Designing a nanobody against a Vagococcus protein domain

The target is the putative Se/S carrier protein-like domain-containing protein from Vagococcus.

Target sequence: MNEYYLLSFDSTHQAIKSETLLKGTDYTFRLIPTPGEITAGCGLTLKTEQDVHAIVDFLKERSITWHGLYQVISESGTKVYQEIK

Starting nanobody: QVQLVESGGGLVQAGGSLRLSCTASGYISSDTSYAWYRQAPGKERELVAAIDYDGDTAYADSVKGRFTISRDNTKNTVSLQMDSLKPEDTAVYYCNAEVPPPYTGRIEMFWGQGTQVTVSS

Predicted starting complex, target first:
Amino acid sequence: MNEYYLLSFDSTHQAIKSETLLKGTDYTFRLIPTPGEITAGCGLTLKTEQDVHAIVDFLKERSITWHGLYQVISESGTKVYQEIK
Amino acid sequence: QVQLVESGGGLVQAGGSLRLSCTASGYISSDTSYAWYRQAPGKERELVAAIDYDGDTAYADSVKGRFTISRDNTKNTVSLQMDSLKPEDTAVYYCNAEVPPPYTGRIEMFWGQGTQVTVSS
Repeated sequence: MNEYYLLSFDSTHQAIKSETLLKGTDYTFRLIPTPGEITAGCGLTLKTEQDVHAIVDFLKERSITWHGLYQVISESGTKVYQEIK
Repeated sequence: QVQLVESGGGLVQAGGSLRLSCTASGYISSDTSYAWYRQAPGKERELVAAIDYDGDTAYADSVKGRFTISRDNTKNTVSLQMDSLKPEDTAVYYCNAEVPPPYTGRIEMFWGQGTQVTVSS
């Protein structure tokens, strides 16, 4: 399955804090270099293959903000980036 | 106004080590986070490593296990220890500081002028 989610941040501060908070959980994720196809205020973006809404809710409860949320679908070798509102 | 001055760049053979240093002057909030970015000719600037005010760190996958970011808050200095250097690490390295104002959520970003790192084969 070639579907995953990206959460971009306005600052490196918010990205680092997100990683620190999520490391204390069983959520699966990693920080990656921000892809050129999405918008962000910093060079770190969170990538996860699990349902991203659990991660977003967890971060909201802890006053973390982000720049954008995206779903990425890979079909026939082509990636499609779709912003989720 | 924050000013950042990098040092420690240079020419090194593959497998060698360098230590970059960056000293911040001016207003420095206790909530300041630091990062190192690099840019090779013809490529986009990319994050290398970052460290938050609590000492938590993040690294690009390409440098994990080889590079270590650290900070010394008494000297307002952030450092990047670079071990096991590869020719692919050749770039201008930039120090970055993210300084939150006391009453807003908006981060002010400051950049150093950059220091060249060249890794020969």

Every structure and binding outcome here is a computed prediction, with no experimental measurement behind it.

Q: The starting nanobody, numbered sequentially along its chain, has no reliable pose and so no contacts to describe. Do S33->Y in CDR1, Y53->N and T57->D in CDR2, and E98->N in CDR3 make it a tighter or a looser predicted binder?

A: Looser, by prediction. The pose remains uncertain, so no contact explains the decline. The starting sequence stays as the working design.

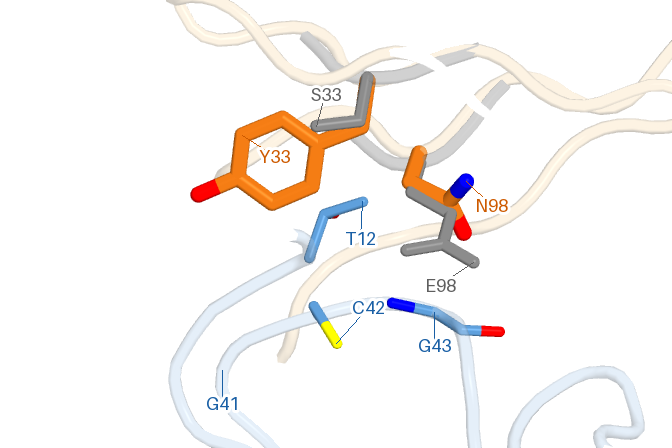
Binder edits E98->N and S33->Y near target T12, G41, C42 and G43, with the old binder overlaid on the new pose; old side chains are gray, new ones orange and target residues blue. In every panel, a dashed line is a polar contact in that particular model; a bond that most other predictions lack is treated as absent in the text.

Q: Binder I107 in CDR3 has no known partner. Could I107->E give a tighter predicted hold?

A: No, the modelled hold stays similar. E107 rests against target S11, but this brings no clear gain, and the edit is dropped.

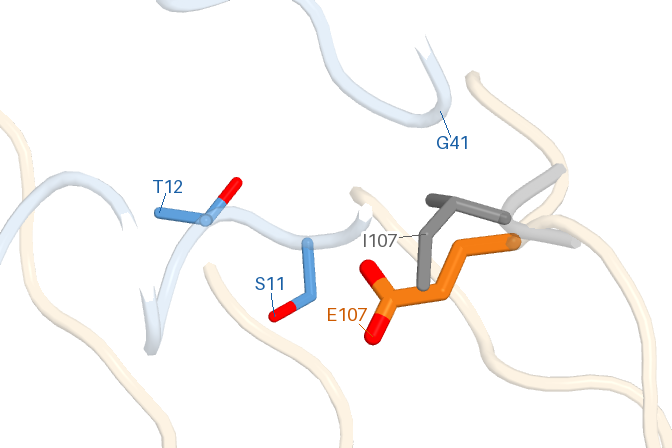
I107->E, overlaid near target S11, T12 and G41.

Q: Binder D52 in CDR2 also lacks established contacts. Which direction does predicted binding move with D52->Y?

A: Downward, in the model. With neither version convincingly placed, contacts offer no explanation. D52 stays.

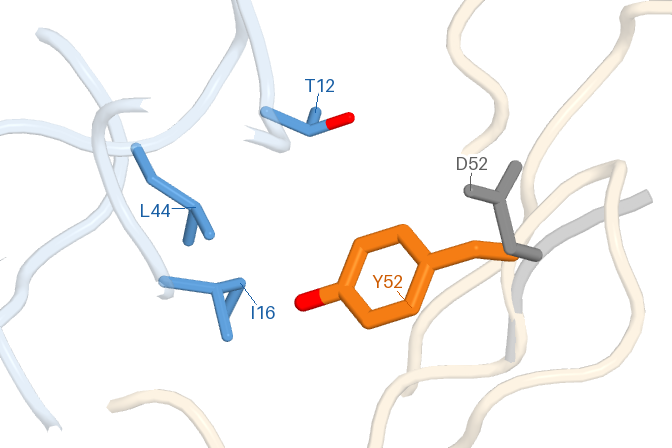
D52->Y, overlaid near target T12, I16 and L44.

Q: Binder D54 and A58, both in CDR2, have no assigned partners. Is a variant with D54->E and A58->F predicted to be tighter or looser?

A: Tighter, as computed, and it becomes the working design. A credible pose appears, with E54 against target H13 and F58 against target I16, L31 and L44. Those hydrophobic residues, from a helix and neighboring strands, form a patch that a phenyl ring could cover far better than alanine's methyl. The edits arrive together, however, so the credit is shared.

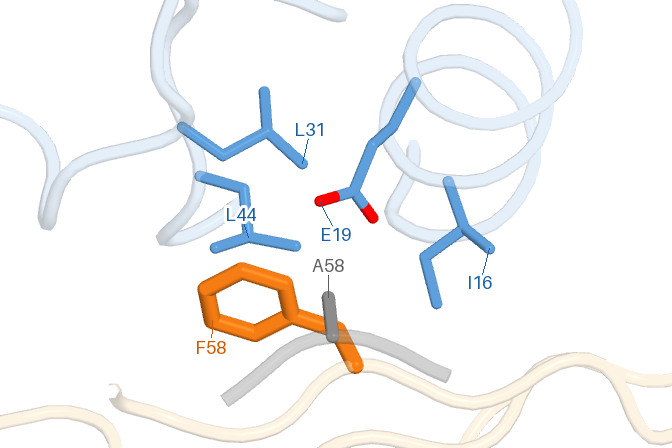
A58->F with target I16, E19, L31 and L44.

Q: In CDR2, binder A50 grazes target T12 and I16, while binder D56 leans on I16. Could A50->G with D56->E tighten the predicted hold?

A: No, the expected hold is much looser, and both are discarded. The pose becomes unreliable. Glycine removes a methyl and frees the backbone, while glutamate extends a charge near a hydrophobic residue; either might be responsible.

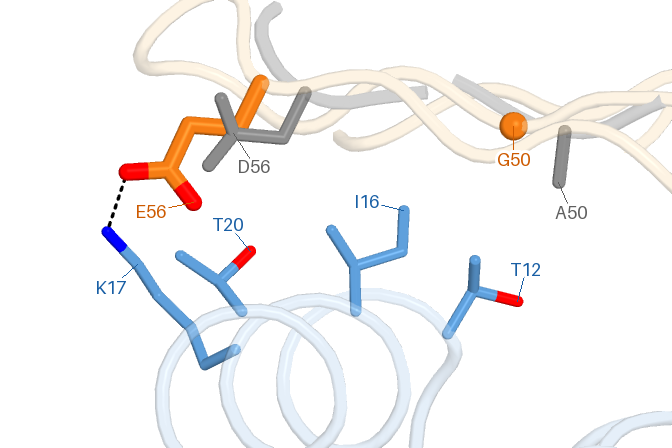
D56->E and A50->G with target T12, I16, K17 and T20.

Q: Binder A50 brushes target T12 and I16, and binder F58 covers target I16, L31 and L44. Which way does predicted binding move with A50->S and F58->I?

A: Sharply downward, by prediction, so neither is kept. No dependable pose survives. Isoleucine is hydrophobic but lacks a broad, flat face, and serine brings a hydroxyl toward a largely nonpolar spot. Their effects cannot be separated.

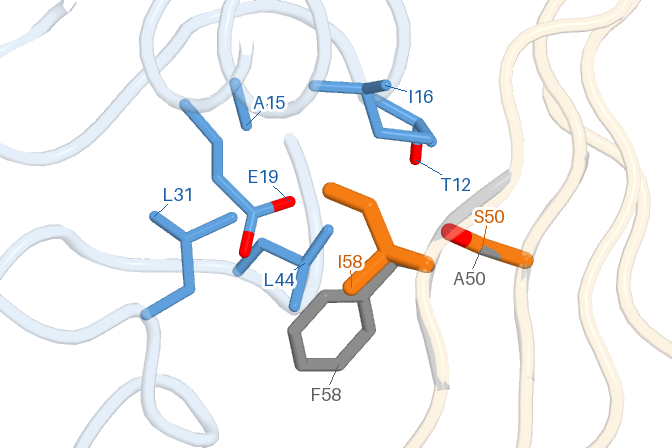
F58->I and A50->S, overlaid on the earlier pose near target T12, I16, L31 and L44.

Q: From those same contacts, do binder edits A50->W and F58->N give a tighter or a looser predicted binder?

A: Much looser, in the model, and the working design stands. Placement is again uncertain. Tryptophan may crowd a space that suits alanine, while asparagine offers the hydrophobic patch little cover.

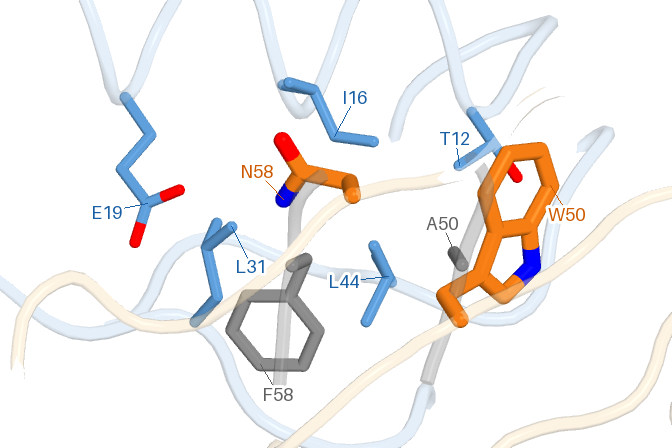
F58->N and A50->W with target T12, I16, L31 and L44.

Q: Binder D52 now hydrogen-bonds to target H13 and lies against H13 and I16, while binder I107 touches target S11. Could D52->Y with I107->Y strengthen the predicted hold?

A: No, the computed hold is far looser, with no trustworthy pose, and the pair is rejected. D52->Y already fared poorly alone, which makes it the likelier cause: a large ring may not fit so close to the target helix.

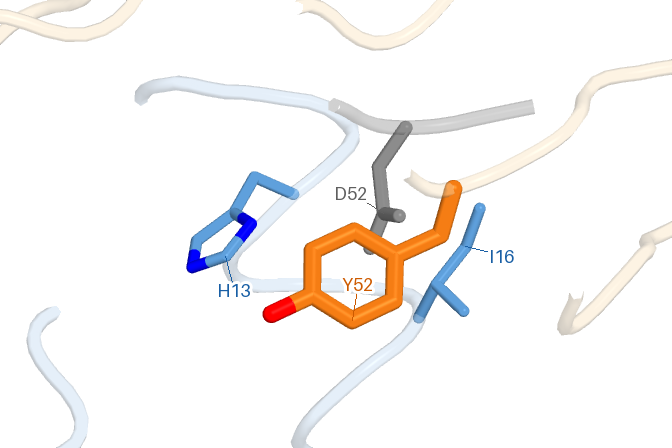
D52->Y with target H13 and I16.

Q: Binder D52 and Y53 each touch and hydrogen-bond to target H13, and D52 also meets I16. Where does predicted binding go with D52->F and Y53->R?

A: Downward, as modelled, and neither carries forward. The pose is unresolved. Another ring at 52 fits the crowding idea, though the long, positive arginine could also contribute.

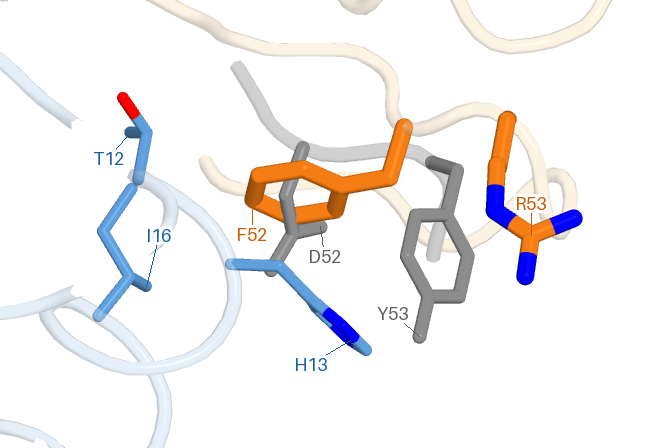
D52->F and Y53->R with target T12, H13 and I16.

Q: Binder D52 still sits against target H13 and I16, hydrogen-bonded to the histidine. Is the D52->T variant predicted to be tighter or looser?

A: Tighter, by prediction, and T52 joins the working design. It touches both residues without that hydrogen bond. Binder E54 now bonds to H13 in place of Y53, and framework Y37 meets target G43 and bonds to its backbone. Binder S33 lets go of target T12, and binder E98 of target C42. Threonine, compact and uncharged, probably suits the nearby I16 better and lets the interface resettle.

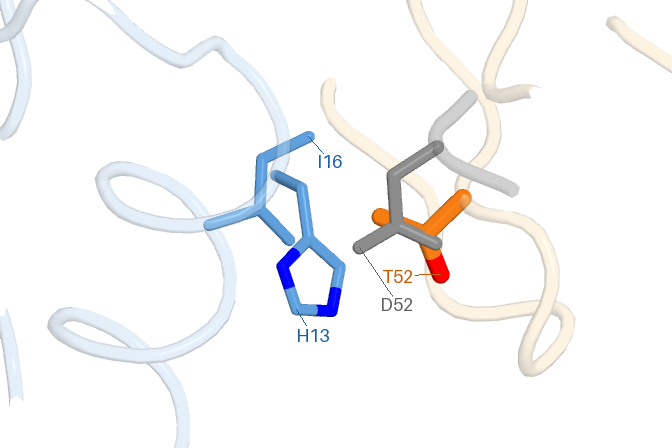
D52->T with target H13 and I16.

Q: Binder Y53 rests against target H13. Could Y53->S give a tighter predicted hold?

A: No, the expected hold stays similar, and Y53 is retained. Serine only skims H13, so the ring's contact apparently contributes little.

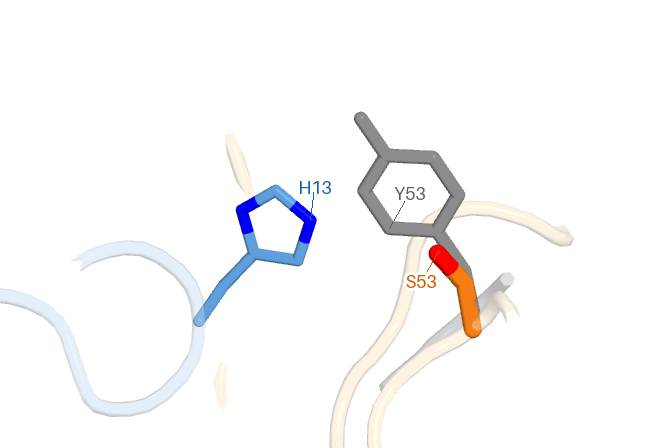
Y53->S with target H13.

Q: Binder E98 in CDR3 nestles against target S11 and T12, hydrogen-bonding to both and to the backbone of T12 and H13. Which direction does predicted binding move with E98->D?

A: Steeply downward, in the model, so E98 stays. The variant cannot be placed reliably. Backbone NH groups at the start of a helix welcome a carboxylate, and aspartate, with the same charge but one methylene fewer, probably cannot reach them properly.

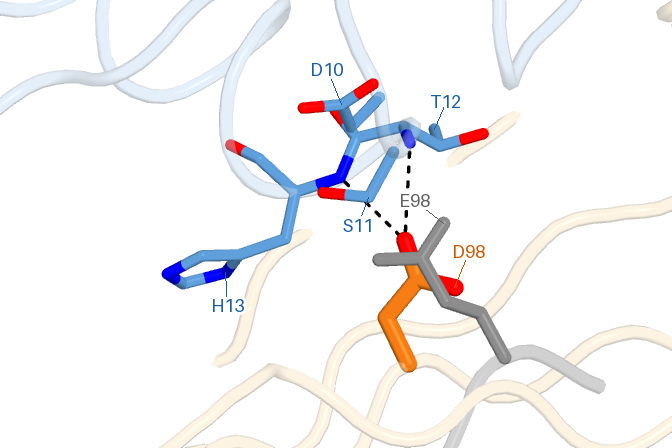
E98->D with target D10, S11, T12 and H13.

Q: Binder F58 covers target I16, L31 and L44, and binder M109 in CDR3 touches target C42. Do F58->N and M109->K make a tighter or a looser predicted binder?

A: Looser, as computed, and both are set aside. N58 keeps I16 and L44 and hydrogen-bonds to target E19, but loses L31. K109 bonds to the backbone of target D10 and G41. Meanwhile binder E98 loses its bond to target S11, and binder I107 its contact there. The new hydrogen bonds seemingly fail to repay these losses.

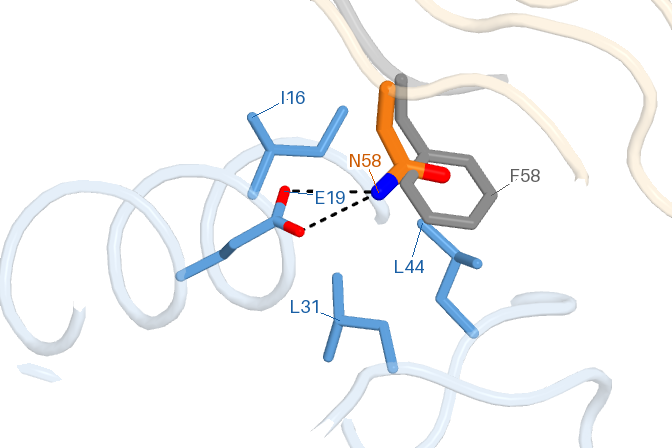
F58->N with target I16, E19, L31 and L44.

Q: Binder T52 lies against target H13 and I16. Could T52->Q tighten the predicted hold?

A: No, the modelled hold is much looser, and T52 remains. Q52 keeps only I16, binder E54 parts from H13, and binder E98 loses its bond to target S11. New contacts, from binder L47 to target G43 and binder D56 to target T20, do not compensate. Like the aromatic rings, glutamine seems too large for this position.

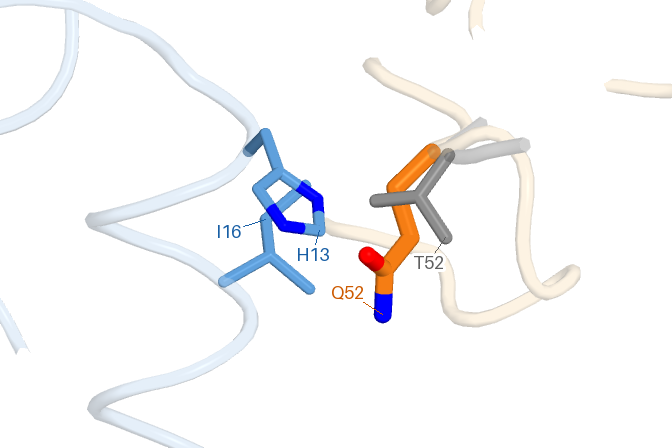
T52->Q with target H13 and I16.

Q: Neither binder D31 in CDR1 nor Y103 in CDR3 touches the target consistently. Which way does predicted binding move with D31->I and Y103->S?

A: Upward, by prediction, and both enter the working design. Neither new residue makes a lasting contact, though binder T32 now meets target H13. A change in loop shape is possible, but the contacts do not establish the cause or which edit matters.

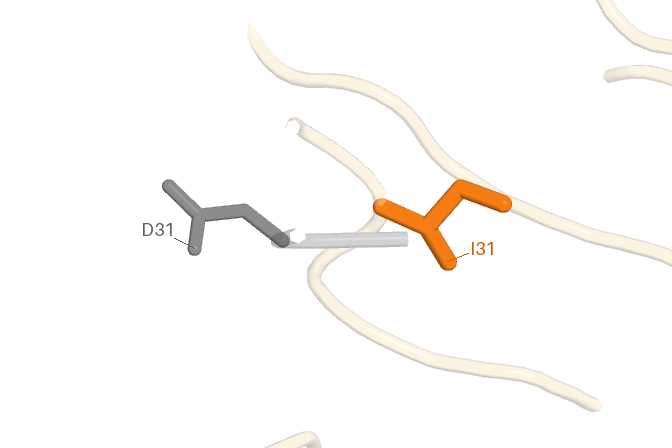
D31->I, with no target residue close enough to be drawn.

Q: Binder I107 lies against target D10 and S11, and binder M109 against target C42. Is a variant with I107->Y and M109->N predicted to be tighter or looser?

A: Neither; computed affinity roughly matches the working design, which is unchanged. Y107 keeps the same partners, N109 has no stable one, and binder E98 loses a hydrogen bond to target T12. This edge of the interface appears tolerant, although opposing effects could cancel.

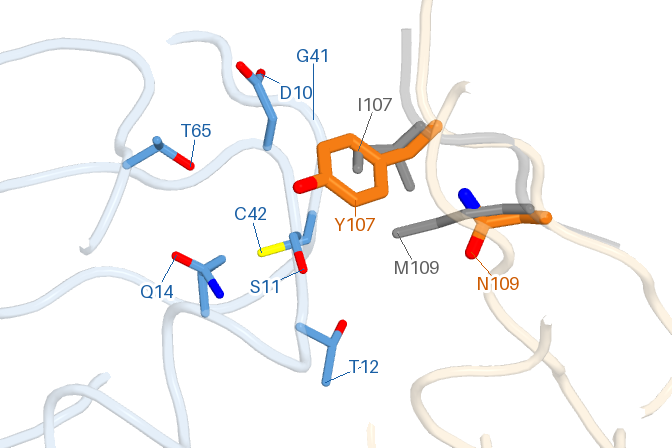
I107->Y and M109->N with target D10, S11, T12 and C42.

Q: Binder Y53 touches target H13, and binder M109 touches target C42. Could Y53->S with M109->N give a tighter predicted hold?

A: No, the expected hold stays similar, and neither is adopted. S53 just brushes H13 and N109 leaves C42, which again suggests that both contacts are dispensable.

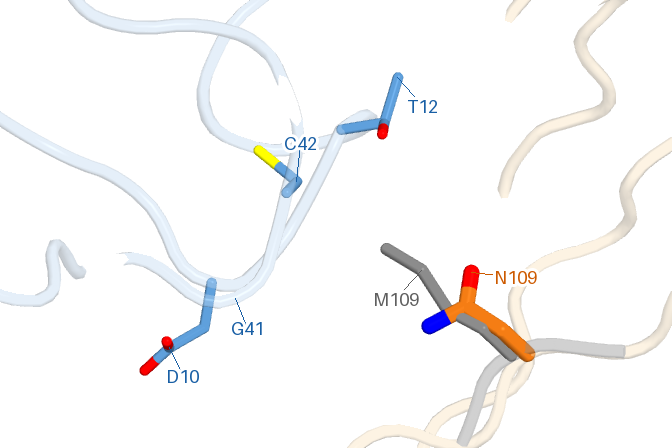
M109->N with target D10, T12, G41 and C42.

Q: Binder F58 spans target I16, L31 and L44. Which direction does predicted binding move with F58->L?

A: Downward, in the model, so F58 stays. Leucine reaches only I16. This single edit suggests that hydrophobicity alone is insufficient, and that the ring's breadth is what bridges the helix and the strands.

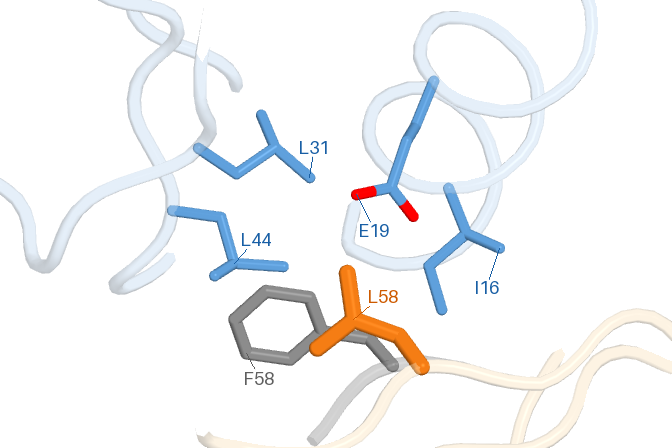
F58->L with target I16, E19, L31 and L44.

Q: Binder S33 touches target H13, binder D56 touches target T20, and binder I107 meets target D10 and S11, while P101 in CDR3 has no regular partner. Do S33->A, D56->I, P101->R and I107->Y make a tighter or a looser predicted binder?

A: Tighter, as modelled, and all four are kept. A33 lies against T12 as well as H13, I56 settles on target I16, Y107 retains D10 and S11, and R101 makes no persistent contact. Binder E54 no longer rests against H13 but still hydrogen-bonds to it. Less polar side chains at 33 and 56 plausibly suit the helix face, though no edit is isolated.

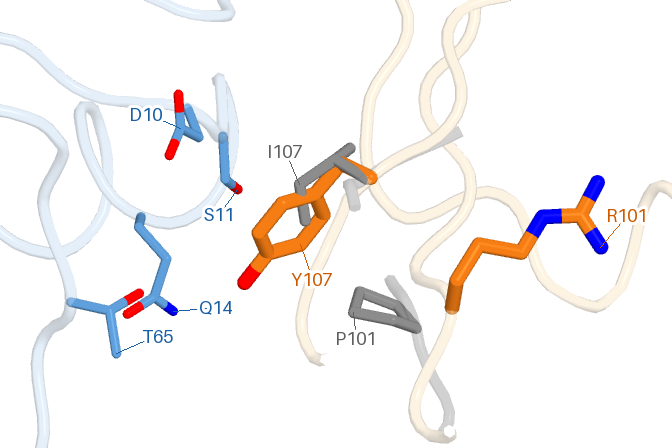
I107->Y and P101->R with target D10, S11, Q14 and T65.

This is the best design overall, predicted to bind far better than the start and with a well-defined interface. It carries D31->I, S33->A, D52->T, D54->E, D56->I, A58->F, P101->R, Y103->S and I107->Y.

Final nanobody: QVQLVESGGGLVQAGGSLRLSCTASGYISSITAYAWYRQAPGKERELVAAITYEGITFYADSVKGRFTISRDNTKNTVSLQMDSLKPEDTAVYYCNAEVPRPSTGRYEMFWGQGTQVTVSS

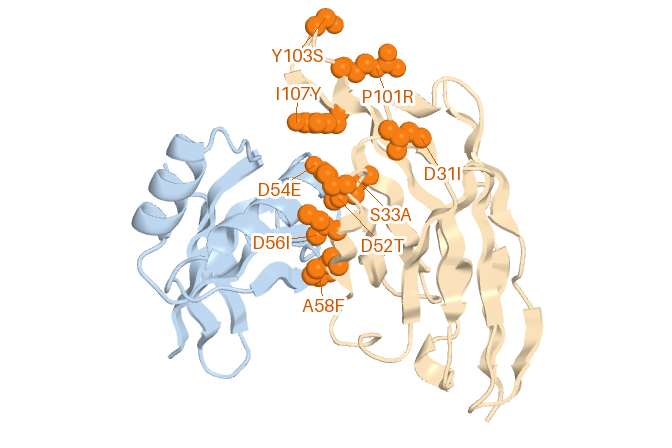
The whole final complex, with the target pale blue, the binder pale orange and side chains that differ from the start as orange spheres.

What, then, does this target want? The predictions favor a glutamate at binder 98, long enough to bond with target S11, T12 and the backbone at the start of the helix. They favor phenylalanine at 58, spanning target I16, L31 and L44, and a compact residue at 52, threonine being the best tried, against target H13 and I16.

Around these, the favored model has binder T32, A33, Y53 and E54 at target H13, and binder I56 at target I16. The framework takes part too: Y37 bonds to the backbone of target G43, L47 touches target G43 and L44, and D61 forms a salt bridge with target R30, though these framework residues go untested. Binder positions 53, 107 and 109 appear more forgiving.

The predictions argue against shortening binder E98, putting a long or aromatic side chain at 52, or trading the ring at 58 for a smaller group, even one that adds a hydrogen bond. Alanine is the cautious choice at 50, since every replacement fares much worse, although always in company with another edit.